Q: The target is a zinc finger CHC2-type domain-containing protein from Pseudomonadota: MKKAHPTLGKHRNTNTDKPKKFGLNRALLPDPIEYLNARGYAVKGRGEWREMICPFHDDSTPSLRINSRKGCFKCMACEAKGGDLIAFHQLLTGKSFIEACKDLGAWENDK

The starting nanobody, numbered sequentially like the target, is: EVQLVESGGGLVQPGGSLRLSCAASGSTFGINLKAWYRQAPGKGRELVAGISIIGDTKYADSVKGRFTISRDNAKNTLYLQMNSLRPEDTAVYYCAFRRRLSVGEEPEYYWGQGTLVTVSS

Predicted starting complex, target first:
């Protein structure tokens, strides 16, 4: 049974292999579901939008919706939200954008 | 709104140990970082230790190896175990919870009243 889908905004669709500057390369971001499973989150559902127990508030029922392709998310209970997996990781870890990109293996730096 | 109350401060000799506690009450919606800060006389407030939602910790260089941050989520309590205390650790220690529901929003910090730690012969 599907719940109402939050509109999390549009993700930038990056389909080029030639980055225009050093830094974030979205093609190197991990799959959002693999990311979540590796961290012990039980992700439910089978469609593009999945459900899980929200890590951003204390709840025993699945209240967070997360997109399996882009990692955008919204908690229907506490309203935590973000537009991609980077934002999700930042809220979990408290890290800056650059640190989160490096954690996710998506920061290109030749040095 | 979350309310934070620190305890466990006091006078201790160099080399001694103290365990600080921070009891949280009220709503913890959106708290994504829990931390201890300290402020020595005449100085600014500085981060001592932090712990993320997933349990990742960070420490100021001056306390690494001596201090340990931990938490008990069932009791809504944050701890700071302070070992091998030195006179320069003398400060008021503050518990802080950071609330952030989106990276596009400014974070909101909640602070305790502080607990004094004095390390002196």
């Amino acid at each position: 049974m599907k719940k109402a889908h939050p509109t999390l905004g549009k993700h930038r669709n990056t389909n080029t292999d030639k980055p225009k500057k050093f830094g974030l390369n979205r093609a190197l971001l991990p799959d959002p579901i693999e990311y979540l499973n590796a961290r012990g989150y039980a992700v439910k559902g089978r469609g593009e939008w999945r459900e899980m127990i929200c890590p951003f508030h204390d709840d025993s029922t699945p209240s967070l919706r997360i997109n399996s392709r882009k990692g955008c998310f919204k908690c229907m209970a506490c309203e935590a939200k973000g537009g991609d997996l980077i934002a999700f990781h930042q809220l979990l870890t408290g890290k800056s954008f650059i640190e989160a990109c490096k954690d996710l293996g998506a920061w290109e730096n030749d040095k | 709104e979350v309310q934070l109350v620190e305890s466990g401060g006091g006078l201790v000799q160099p080399g001694g140990s103290l365990r600080l506690s921070c009891a949280a009450s009220g709503s913890t919606f959106g708290i994504n970082l829990k931390a201890w800060y300290r402020q020595a006389p005449g100085k600014g407030r500085e981060l001592v230790a932090g712990i993320s939602i997933i349990g990742d910790t960070k420490y100021a260089d001056s306390v690494k190896g001596r201090f340990t941050i931990s938490r008990d989520n069932a009791k809504n309590t944050l701890y700071l175990q302070m070992n091998s205390l030195r006179p320069e650790d003398t400060a008021v220690y503050y518990c802080a919870f950071r609330r952030r529901l989106s990276v596009g929003e400014e974070p909101e910090y909640y602070w305790g009243q502080g607990t004094l730690v004095t390390v002196s012969s």

A: All structures and binding effects here are predictions and may be mistaken.

Q: In the first round, does G30Y/I54R help or hurt predicted binding?

A: It hurts badly. In the starting nanobody, G30 in CDR1 grazes the target's F56, and I54 in CDR2 rests against the target's L92. The variant adds bulk at both sites and a charge at one. It cannot be placed reliably, and neither substitution can be singled out.

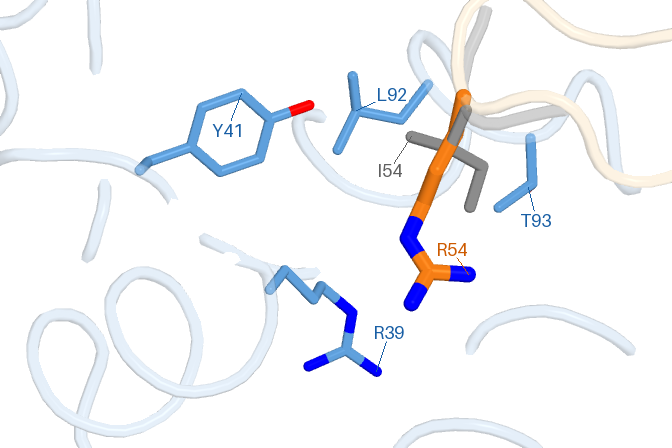
I54R, overlaid on the earlier pose near target R39, Y41, L92 and T93, with the old side chain gray, the new one orange and target residues blue. Dashes in these pictures mark polar contacts in a single prediction; the text goes by what most predictions agree on, which may be fewer bonds.

Q: Does the L101Y variant hold the target more tightly?

A: Seemingly not; its predicted grip loosens. L101 in CDR3 lies against the target's A80 and makes a backbone hydrogen bond with its K81. With tyrosine the binding position becomes uncertain, perhaps because the larger ring lacks room in this design.

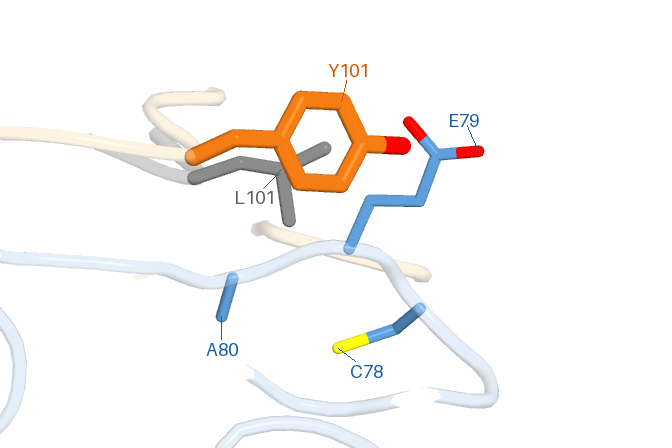
L101Y near target C78, E79 and A80.

Q: Briefly: I54F and predicted binding?

A: It impairs it greatly. Phenylalanine is hydrophobic like isoleucine, but no dependable pose emerges. The spot beside the target's L92 may be a poor fit for a rigid ring.

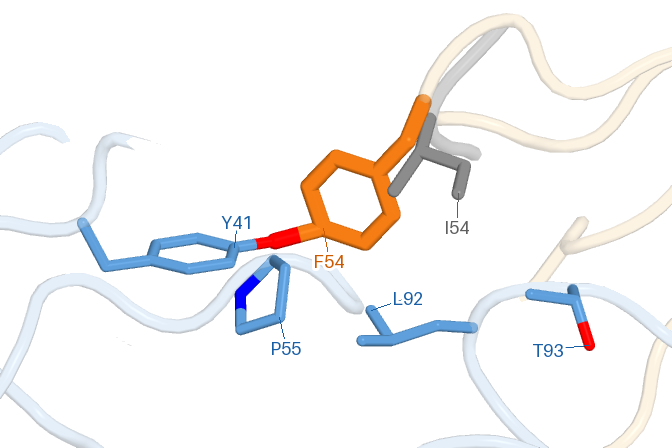
I54F near target Y41, P55, L92 and T93.

Q: S102P: keep or toss, binding-wise?

A: Toss; predicted binding worsens sharply. S102 in CDR3 only brushes the target's K81 and L91, yet the proline variant finds no settled position. Proline restricts the backbone, which could disturb the neighboring hydrogen bond from the binder's L101.

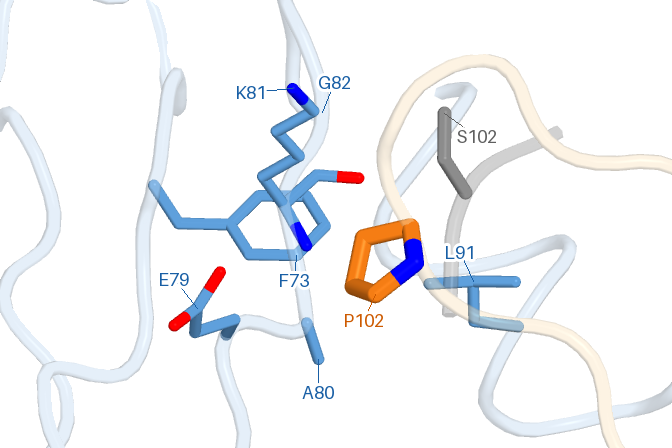
S102P, overlaid on the earlier pose near target A80, K81 and L91.

Q: Does L101R/S102G help or hurt?

A: It hurts predicted binding considerably, leaving no trustworthy pose. Arginine puts a charge where leucine met the target's nonpolar A80, while glycine makes the loop more flexible. Either could be responsible, so the starting design remains the current lead.

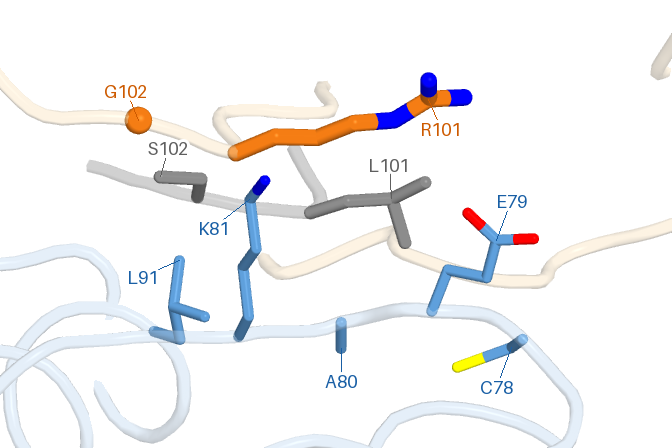
L101R/S102G, overlaid on the earlier pose near target A80, K81 and L91.

Q: Is the I54L variant expected to hold on more tightly?

A: Seemingly yes, and it becomes the current lead. Leucine keeps the contact with the target's L92 and also reaches its Y41. It has the same size as isoleucine but branches farther from the backbone, which may suit this hydrophobic patch better.

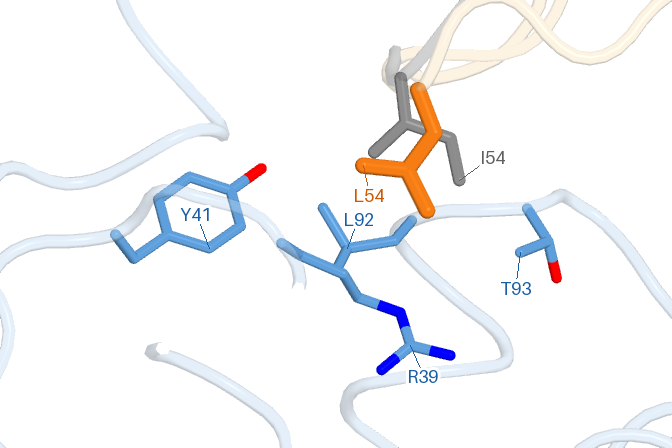
I54L near target R39, Y41, L92 and T93.

Q: What does R98T do to predicted binding?

A: It improves it, and joins I54L in the current lead. R98 in CDR3 just skims the target's G94, and the smaller, uncharged threonine makes no lasting contact with the target. The contacts don't explain the gain.

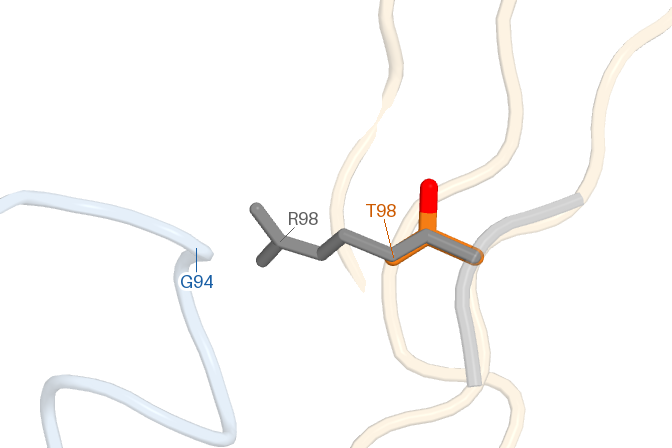
R98T near target G94.

Q: L101Y on this lead: keep or toss?

A: Toss; predicted binding drops steeply. Leucine's contact with the target's A80 and backbone bond to K81 again give way to an uncertain pose. I54L and R98T apparently do nothing to accommodate the ring.

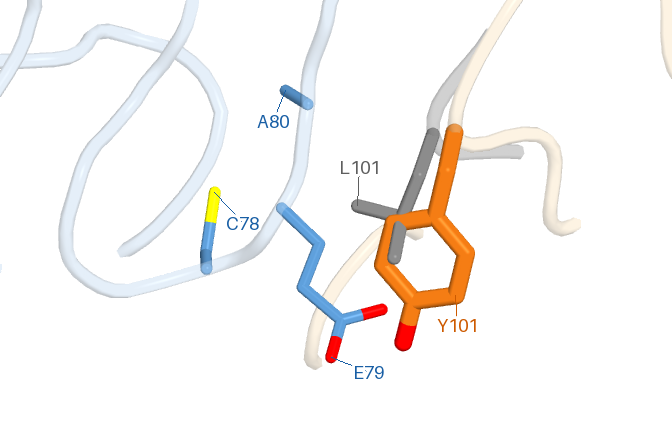
L101Y near target C78, E79 and A80.

Q: Does L54V help or hurt?

A: It hurts predicted binding, so leucine stays. Both side chains touch the target's L92, so the contacts say little. Valine is shorter and, like isoleucine, branches close to the backbone, so it may fill the patch less well.

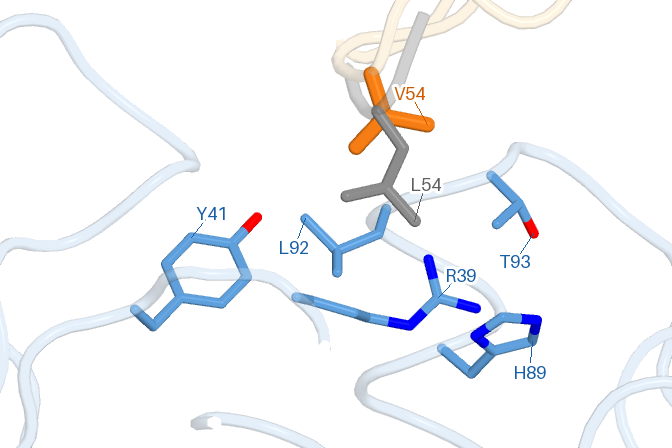
L54V near target Y41, L92 and T93.

Q: Does the F29S/L101Y variant grip more tightly?

A: In the predictions, yes, and both substitutions enter the current lead. F29 in CDR1 presses against the target's H57 and C78, whereas serine only grazes these and F56. Y101 keeps the backbone bond to the target's K81 and spreads across C78, E79 and A80, where leucine covered just A80.

Q: Why would tyrosine fare differently this round?

A: Both F29 and Y101 reach the target's C78, so the rings may compete for space, and serine may make room. F29S is never tested alone, so its own contribution is unknown.

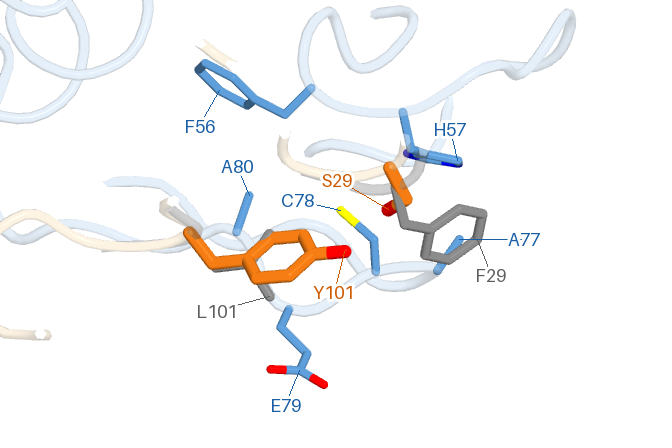
F29S/L101Y near target F56, H57, C78, E79 and A80.

Q: Briefly: I53V and predicted binding?

A: It impairs it severely. I53 in CDR2 nestles against the target's F56 and L92, with a backbone hydrogen bond to L92. Valine keeps both interactions with L92 but touches P55 instead of F56. Reaching that aromatic ring seems to matter, and valine is a carbon short.

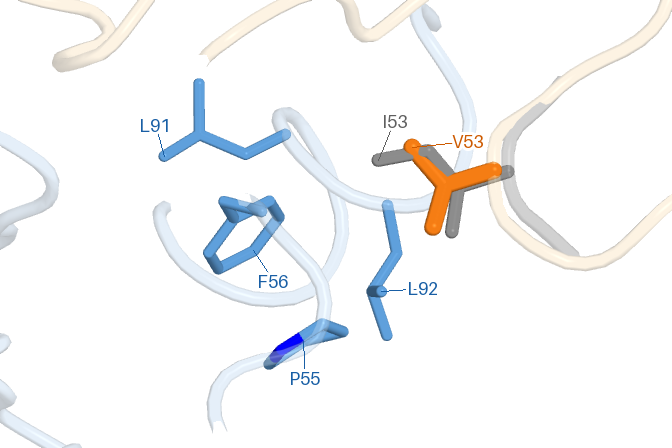
I53V near target P55, F56, L91 and L92.

Q: I53T/S102A: keep or toss?

A: Toss; predicted binding is much worse, with no reliable pose. Threonine is shorter and more polar than I53, likely a poor match for the target's F56 and L92. Alanine also removes the hydroxyl of S102, which now lies against the target's K81, so the blame cannot be divided.

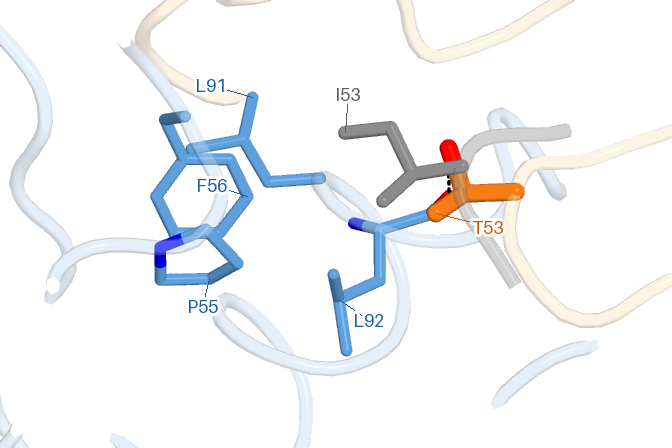
I53T near target P55, F56, L91 and L92.

Q: Does Y101E help or hurt?

A: It hurts predicted binding badly, and the variant's placement is uncertain. Glutamate gives up the broad ring covering the target's C78, E79 and A80, and may bring its negative charge too close to E79.

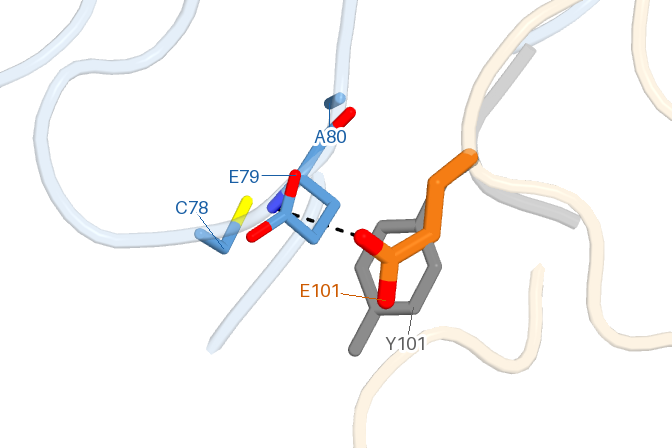
Y101E near target C78, E79 and A80.

Q: Does the V103G variant hold on more tightly?

A: Seemingly not; its predicted grip loosens drastically. V103 in CDR3 sits against A87, Q90 and L91 on a target helix. Glycine has no side chain to fill that space and may slacken the loop, which could explain why no clear pose emerges.

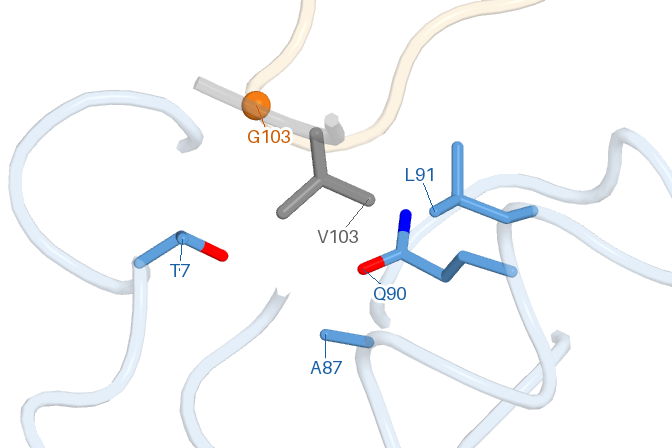
V103G near target A87, Q90 and L91.

Q: And G30Y alone, for predicted binding?

A: It impairs it greatly. In the current lead, G30 forms a backbone hydrogen bond with the target's F56, while the tyrosine variant has no convincing pose. That close approach probably depends on glycine's small size or flexibility. G30Y might therefore account for the first round's loss, leaving I54R's effect unresolved.

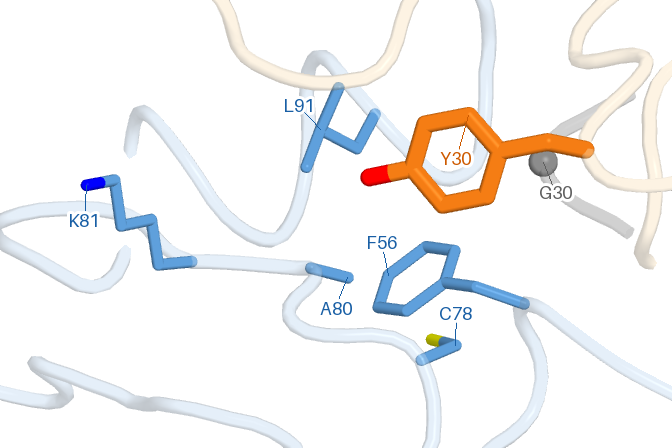
G30Y near target F56, C78, A80, K81 and L91.

Q: N32Y/S102A: keep or toss?

A: Toss; predicted binding falls a long way. N32 in CDR1 hydrogen-bonds to the backbone of the target's L91, whereas tyrosine leans on G94 instead. A102 still touches the target's K81. Elsewhere, the binder's S52 gains a hydrogen bond to the target's L92 backbone, but the binder's R100 loses contact with L91. Losing these two links to L91 is a plausible cause, though neither substitution is tested alone.

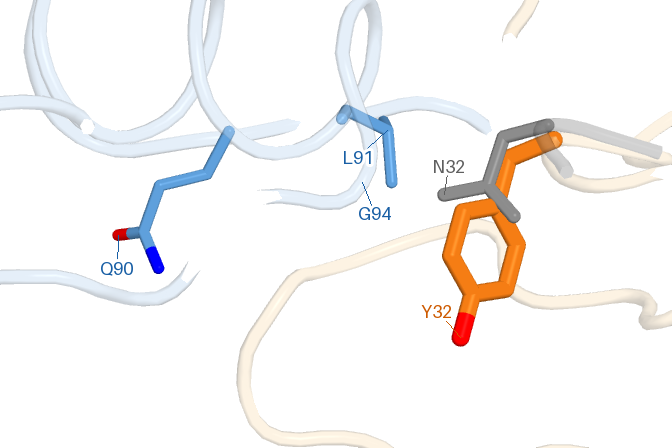
N32Y near target Q90, L91 and G94.

Q: Which design comes out best overall?

A: The one carrying F29S/I54L/R98T/L101Y. It is predicted to bind far better than the starting nanobody, with a confidently modelled interface.

Its sequence is: EVQLVESGGGLVQPGGSLRLSCAASGSTSGINLKAWYRQAPGKGRELVAGISILGDTKYADSVKGRFTISRDNAKNTLYLQMNSLRPEDTAVYYCAFTRRYSVGEEPEYYWGQGTLVTVSS

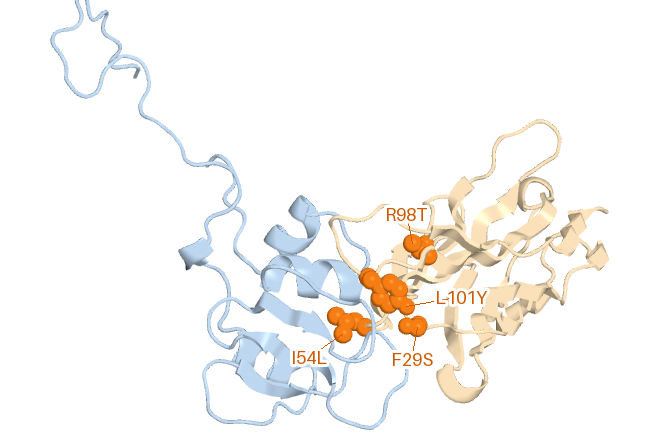
The final complex, with the target pale blue, the binder pale orange and side chains that differ from the start as orange spheres.

Q: What does this target want from a binder?

A: The predictions favor well-fitted hydrophobic side chains alongside backbone hydrogen bonds. In CDR2, that means isoleucine at 53 against the target's F56 and L92, and leucine at 54 against Y41 and L92, both bonding to L92's backbone. The binder's S52 rests beside them on the target's T93.

In CDR3, they favor valine at 103 on the target's A87, Q90 and L91, with the binder's R100 against L91, S102 against K81, and threonine over arginine at 98. Tyrosine at 101 covers the target's C78 to A80 and bonds to K81's backbone, but is favored only when paired with serine at 29. CDR1 also contributes G30 and N32, which bond to the backbones of the target's F56 and L91, respectively.

The predictions argue against bulk at 30, a shorter side chain at 53, valine or phenylalanine at 54, glutamate at 101, proline at 102, glycine at 103, and aromatic rings at 29 and 101 together.